Target, a carboxymuconolactone decarboxylase family protein from Acinetobacter: MNHPVHHLQLQEWKNATQRVLPLRIKESNLVQKCFLKITQFRTQTPEPLNVFGVLARMDNIFPNYLLFMKNILFKGKISRQDKELVVLRLAWTLQCSYEWHHHEVFAKDLGISDEMIASLTLAESELWTERVRVIIACTDQLIQDKVLSDENFRKLKYYYTDDQIVEFCMLVGHYVMVAMTINTCGIQPEDI

Starting design, a 92-residue minibinder: SEEVPITPEDLEVSEATADYMEEHGLDLIDVDVLQLRFLMAAIKKLREAGVPEDEAEAIIDKIQEEMQDFDRKLAQVLRARARRNGEKPPKF

Folding the sequences together gives this model.
Amino acid sequence: MNHPVHHLQLQEWKNATQRVLPLRIKESNLVQKCFLKITQFRTQTPEPLNVFGVLARMDNIFPNYLLFMKNILFKGKISRQDKELVVLRLAWTLQCSYEWHHHEVFAKDLGISDEMIASLTLAESELWTERVRVIIACTDQLIQDKVLSDENFRKLKYYYTDDQIVEFCMLVGHYVMVAMTINTCGIQPEDI
Amino acid sequence: SEEVPITPEDLEVSEATADYMEEHGLDLIDVDVLQLRFLMAAIKKLREAGVPEDEAEAIIDKIQEEMQDFDRKLAQVLRARARRNGEKPPKF
């Protein structure tokens, strides 16, 4: 079995140049500091994750973004497992290693196998059920075309309700937005 | 994370909170959302009252210390319940 993800991650990922530094707690105003510190409740890190440190530069928008992010990732009608497959596929497609690594942890915690995770970098895999294949194809099409074709919409509708289709579009759009920000700002992985 | 000693009074509160969460199908993400909304409202109220930003920051820091303490104690109760039930402890 060939799993090129392991080798590609070490050799094929583009390294974005750091352009926009994350805010540190000491550099932050009231709103930034307050909402950066609350992100640390769950990450259990001595400093906020770098993505949050950059996003906090949005100042008053940042708290509302956190509300949306918490809900779009952890709540709603699409399963957590489906969401992590979508985000990992998107992170690979957009070459966002930062998103890949953080969401790989979530996926493993949800019991998604290493083999399934690795398969998300392939054009096709025998591991994918028809349901998973449709979800991945629709993720890819939304990223590339910004709209689903009639055929892919019909296929997705077989598995998802109208409510879930709307949520799916918003989920993909949200993580495209985050990946664009990470890649443009050159957000670096946290020091270990 | 480090476990914090729980007083009998704090244990009673944390257990009641966990009971309520179980009864209503709530999890720690729901607690996170509530805490976010509370902090947004608190900052708004402090600013409306004309509290200088440095004083408002000190008040918010204190509130967050209490929130973090509550969160740790609640997480300990939830982990203990998961262990008693043979379930995977909550990560959040």
């Amino acid at each position: 079995m060939n799993h090129p993800v392991h080798h590609l991650q070490l050799q094929e990922w583009k390294n974005a140049t750091q352009r926009v530094l994350p805010l540190r707690i000491k550099e932050s105003n009231l709103v930034q500091k307050c909402f950066l510190k609350i992100t640390q409740f769950r990450t259990q890190t001595p400093e906020p994750l770098n993505v949050f440190g950059v996003l906090a530069r949005m100042d008053n928008i940042f708290p509302n973004y956190l509300l949306f992010m918490k809900n779009i990732l952890f709540k709603g009608k699409i399963s957590r497992q489906d969401k992590e497959l979508v985000v990992l596929r998107l992170a690979w497609t957009l070459q966002c290693s930062y998103e890949w690594h953080h969401h790989e942890v979530f996926a493993k915690d949800l019991g998604i196998s290493d083999e399934m995770i690795a398969s998300l970098t392939l054009a096709e895999s025998e591991l994918w059920t028809e349901r998973v294949r449709v979800i991945i194809a629709c993720t890819d099409q939304l990223i590339q075309d910004k709209v689903l074709s009639d055929e892919n919409f019909r296929k997705l509708k077989y598995y998802y309700t109208d409510d879930q289709i709307v949520e799916f579009c918003m989920l993909v759009g949200h993580y495209v937005m985050v990946a664009m920000t990470i890649n443009t700002c050159g957000i670096q992985p946290e020091d270990i | 994370s480090e476990e914090v000693p729980i007083t009998p009074e704090d244990l009673e509160v944390s257990e009641a909170t966990a009971d309520y969460m179980e009864e209503h199908g709530l999890d720690l993400i729901d607690v996170d959302v509530l805490q976010l909304r509370f902090l947004m409202a608190a900052i708004k109220k402090l600013r409306e009252a004309g509290v200088p930003e440095d004083e408002a920051e000190a008040i918010i820091d204190k509130i967050q210390e209490e929130m973090q303490d509550f969160d740790r104690k609640l997480a300990q109760v939830l982990r203990a319940r998961a262990r008693r039930n043979g379930e995977k402890p909550p990560k959040f």

The site is largely helical. It combines nonpolar target residues (including L30, C34, F35, I38, F41, L67 and F74) with basic ones (K33, K37, R42, K70 and K75), and the binder meets it with helices 2 and 3 and nearby loops. All structures and binding outcomes here are computed, not measured. Mutations are made in the binder's running best, and target residues are always marked as such.

## Round 1: D30Q and D32A

In helix 2, D30 forms a salt bridge with target K75, and D32 with target R42 and K70. Replacing both is predicted to weaken binding greatly. The mutant cannot be placed reliably on the target, perhaps because these acids anchor it to the basic patch.

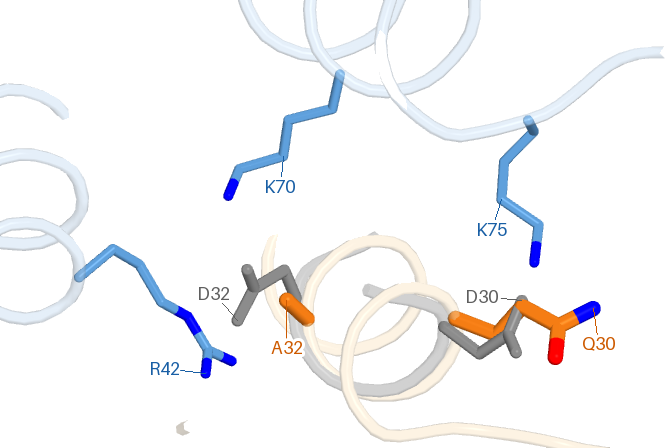
D32A and D30Q near target R42, K70 and K75, with old side chains gray, new ones orange and target residues blue. Each close-up shows one of several predicted models, with close polar atoms joined by dashes; the text follows the consensus of the predictions, so the two can differ.

## Round 2: L39I and K88N

L39 in helix 2 rests against target C34 and F35, while loop residue K88 hydrogen-bonds to the backbone of target D109. The expected effect is that binding gets weaker. I39 keeps only target F35, and N88 has no lasting partner. Either loss could be responsible.

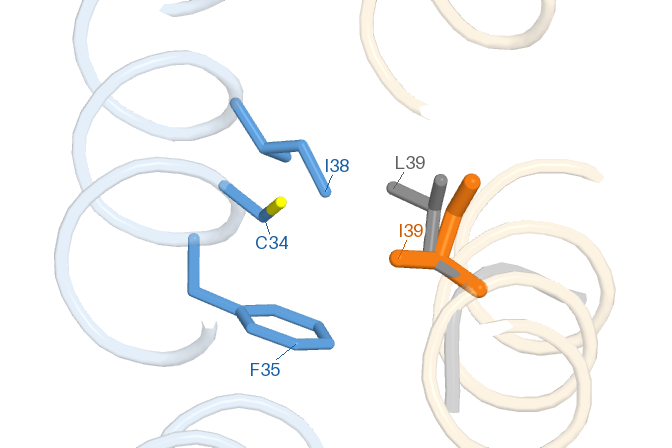
L39I with target C34, F35 and I38.

## Round 3: D27T and F92R

Both positions lie in loops: D27 pairs with target K75, and the terminal F92 lies against target R42. The computed annotation is affinity-reducing. R92 hydrogen-bonds to target R42 and Q44, but T27 loses the salt bridge, which the new bonds may not repay.

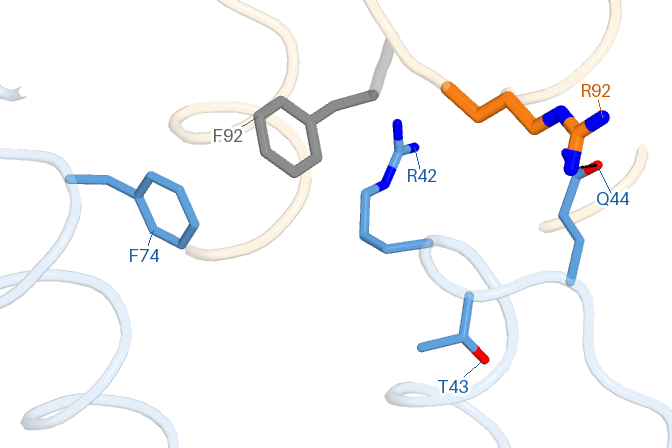
F92R with target R42, T43, Q44 and F74.

## Round 4: M67Q and D71V

In helix 3, M67 touches target F41 and D71 pairs with target R42. Relative to the running best, predicted binding improves, and both mutations are kept. Q67 lets go of target F41, while V71 and binder R72 now meet it. Covering this ring may be worth more than the lost salt bridge.

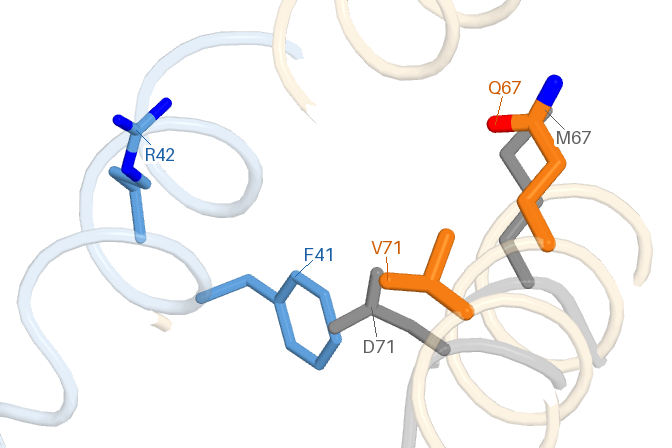
D71V and M67Q with target F41 and R42.

## Round 5: D32M and E57R

D32 pairs with target R42 and K70, while E57 in helix 3 touches target L30 and pairs with target K33. These mutations sharply weaken modelled binding. No dependable complex emerges. Plausibly, removing two acids and adding an arginine mismatches the positive surface.

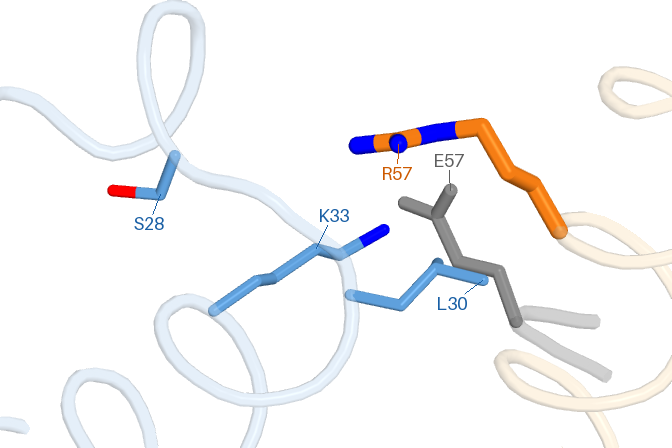
E57R with target S28, L30 and K33.

## Round 6: K88P and F92N

K88 bonds to the backbone of target D109, and F92 now rests on target F41. The predicted effect is that binding gets weaker. P88 holds no stable contact and N92 only grazes target R42, suggesting a loosened binder tail.

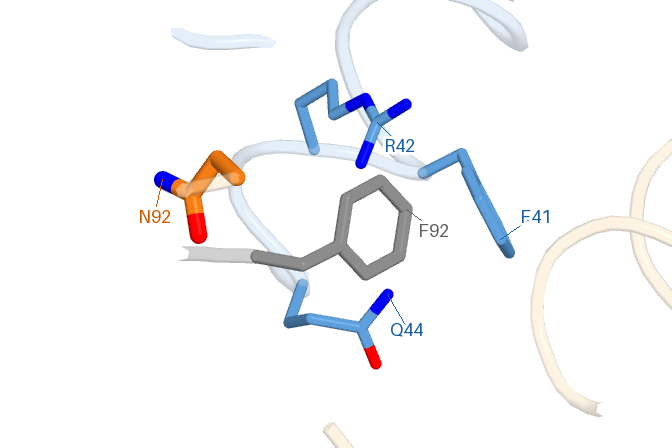
F92N with target F41, R42 and Q44.

## Round 7: L36Q and Q68F

L36 in helix 2 sits among target F35, I38, L66, L67 and K70, and Q68 in helix 3 touches target F41. The pair is computed to be affinity-enhancing and is carried forward. Q36 retains much of the packing and adds hydrogen bonds to target K70 and the target P63 backbone. F68 spans target K37 and F41. Glutamine may suit this mostly nonpolar pocket because its amide finds partners, although neither mutation is tested alone.

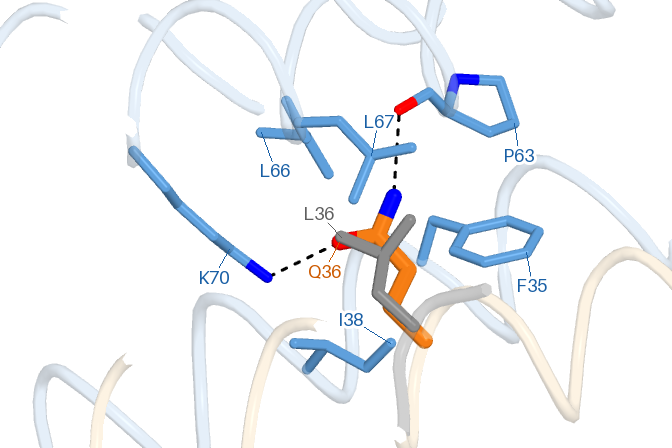
L36Q with target F35, I38, P63, L66, L67 and K70.

## Round 8: R37K and F92L

Binder R37 in helix 2 leans on target L67, and F92 on target F41. Modelled binding improves over the running best, so both mutations stay. Binder K37 keeps the same contact, L92 reaches target Q44 as well as F41, and binder E65 gains a salt bridge to target K37. These additions may account for the gain.

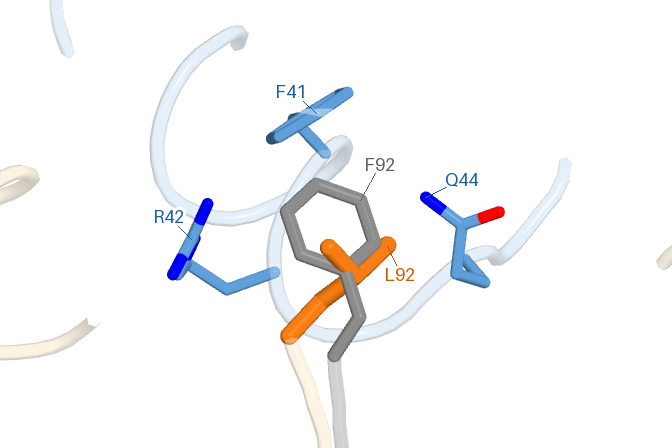
F92L with target F41, R42 and Q44.

## Round 9: L34A and F68Q

L34 in helix 2 has no persistent target contact, whereas F68 covers target K37, I38 and F41. The mutations leave predicted binding about unchanged and are not adopted. A34 remains out of contact, Q68 touches only target F41, and the E65 bridge disappears. The ring thus seems dispensable, hinting that L36Q mattered more in round 7, unless L34A masks a loss.

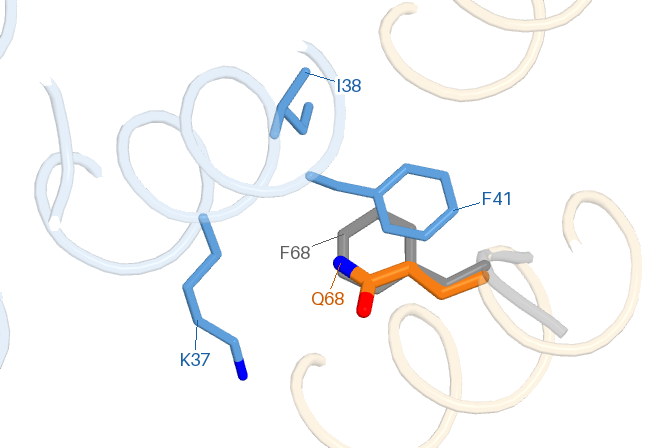
F68Q with target K37, I38 and F41.

## Round 10: Q36K and F68I

Q36 hydrogen-bonds to target P63 and K70, and F68 lies across target K37, I38 and F41. Binding is expected to get much weaker. K36 loses both bonds and puts a positive charge beside target K70, while I68 retains only target F41. Given the apparent tolerance for glutamine at 68, the lysine is the likelier cause.

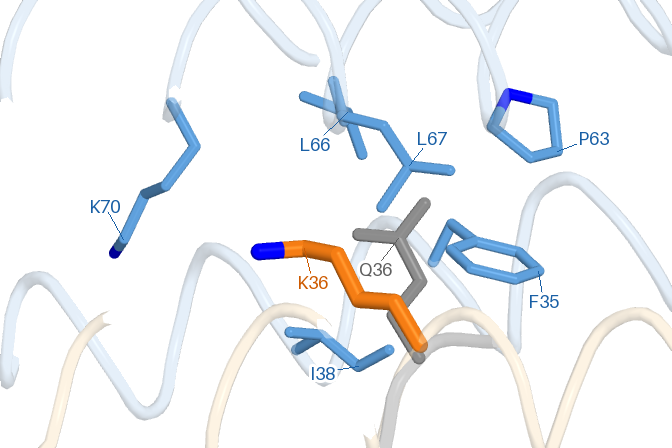
Q36K with target F35, I38, P63, L66, L67 and K70.

## Round 11: I29E and F68W

I29 in helix 2 contacts target F74 and K75, and F68 contacts target K37, I38 and F41. The predicted annotation is strongly affinity-reducing. E29 gains a salt bridge to target R42 but leaves target K75, and W68 leaves target I38. Lost nonpolar packing or tryptophan's bulk may outweigh the new bridge.

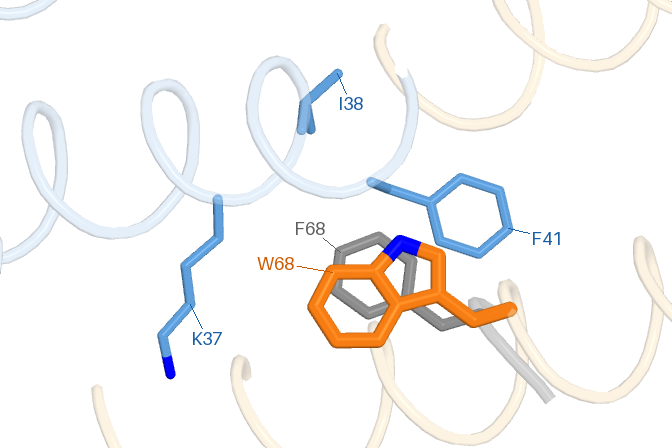
F68W with target K37, I38 and F41.

## Round 12: D27Y and K91Y

Loop residues D27 and K91 form salt bridges with target K75 and D109, respectively. Against the running best, computed binding deteriorates. Neither tyrosine settles on the target, suggesting that these positions contribute through charge.

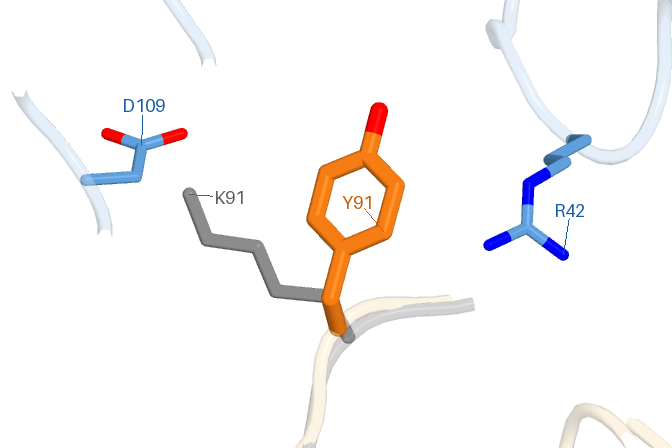
K91Y with target R42 and D109.

## Round 13: D30G and K37L

D30 pairs with target K75, and binder K37 rests on target L67. The mutations are predicted to weaken binding severely. G30 loses the bridge, and L37 only brushes target L67. Glycine may also destabilize helix 2.

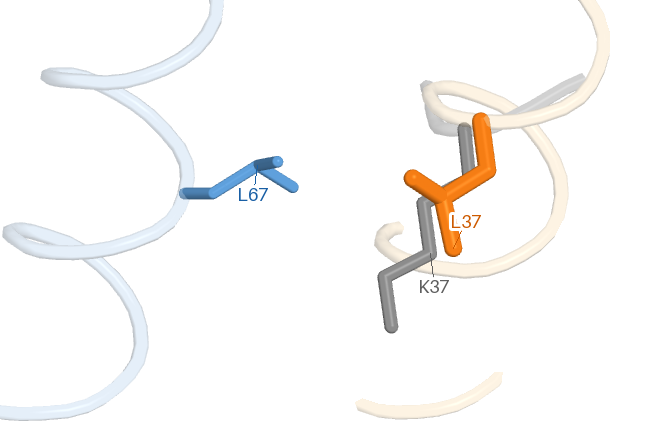
Binder K37L with target L67.

## Round 14: F68Q and V71S

Both old residues touch target F41, and F68 also reaches target K37 and I38. The modelled effect is weaker binding. Q68 and S71 each contact target F41 alone. Since F68Q appears tolerated in round 9, the small, polar serine is probably a poorer partner for that ring than valine.

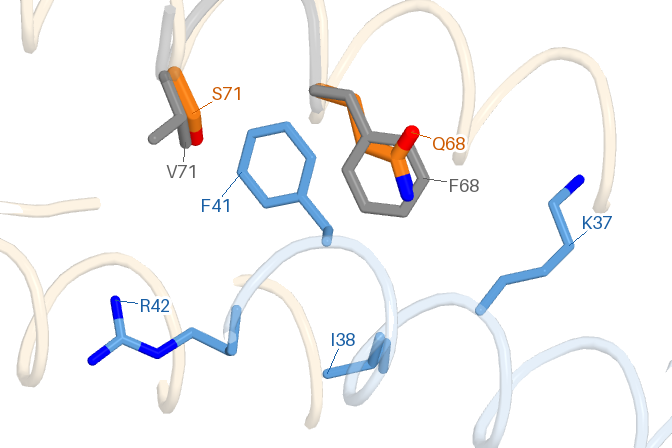
F68Q and V71S with target K37, I38, F41 and R42.

## Round 15: D61W and V71F

D61 in helix 3 bridges target K33 and K37, and V71 touches target F41. The pair is computed to be strongly affinity-reducing. W61 lies against target K37 with both bridges gone, while F71 still meets target F41. Lost charge pairing is a likely cause, and crowding at 71 may contribute.

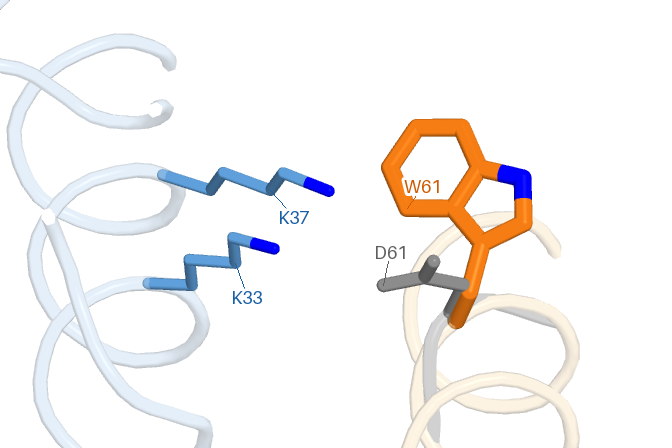
D61W with target K33 and K37.

## Round 16: D30Y and E57Q

D30 and E57 pair with target K75 and K33, respectively. Relative to the running best, predicted binding deteriorates sharply. Y30 scarcely reaches target K75, and Q57 keeps only its contact with target L30. As in round 1, removing two acids seems costly.

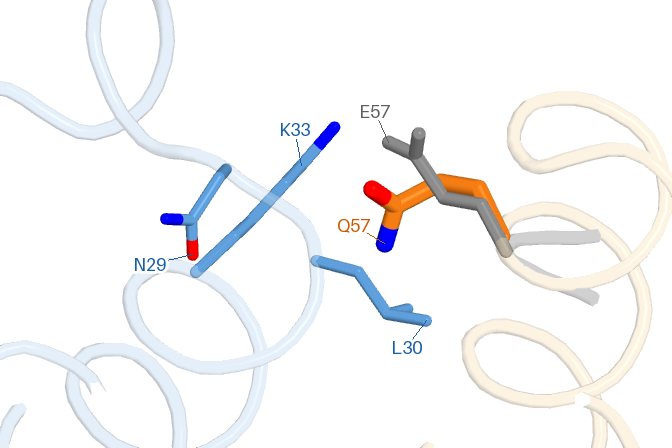
E57Q with target N29, L30 and K33.

## Round 17: L28D and L92E

L28 in helix 2 grazes target R42, and L92 rests on target F41 and Q44. The mutations greatly weaken computed binding. D28 gains a salt bridge to target R42, but E92 disengages, and binder Q64, E65 and F68 lose their contacts with target K37. Added negative charge apparently cannot replace that packing.

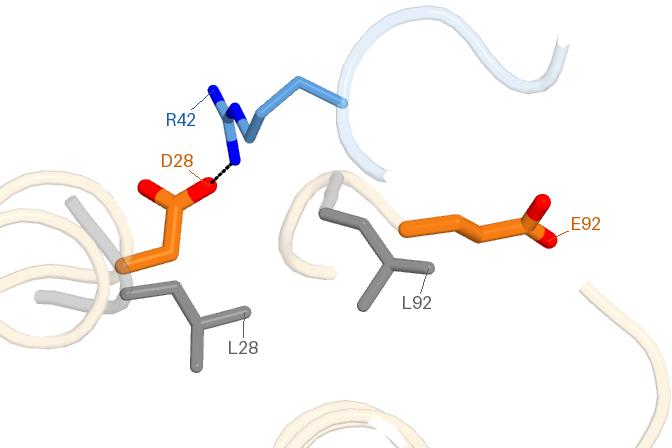
L92E and L28D near target R42, with the old binder superimposed on the new pose.

## Final design

The overall best is the round 8 design: SEEVPITPEDLEVSEATADYMEEHGLDLIDVDVLQQKFLMAAIKKLREAGVPEDEAEAIIDKIQEEQFDFVRKLAQVLRARARRNGEKPPKL

It carries L36Q, R37K, M67Q, Q68F, D71V and F92L. It is predicted to bind far better than the start, with a confidently modelled interface.

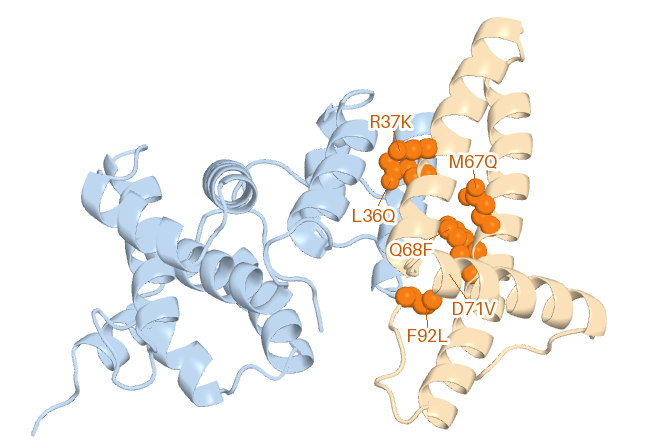
The final complex, with the target pale blue, the binder pale orange and side chains that differ from the start as orange spheres.

Because the mutations come in pairs, preferences at single positions are inferences. The predictions favor acids facing the target's lysines: D27 and D30 at target K75, D32 at target K70, and E57, D61 and E65 along target K33 and K37. In the tail, they favor K88 and K91 beside target D109.

They also favor a nonpolar core of L39, M40, I43 and I60 around target L30, C34 and F35, with I29 on target F74. Position 36 suits a neutral amide that both packs and hydrogen-bonds. Around target F41, the medium-sized aliphatic V71 and L92 fare well, and position 68 appears to accept phenylalanine or glutamine.

The predictions argue against removing the lysine-facing acids, placing positive charge at 36 or 57, putting bulky aromatics at 61 or 71, and trading the nonpolar contacts at 29 or 92 for charge.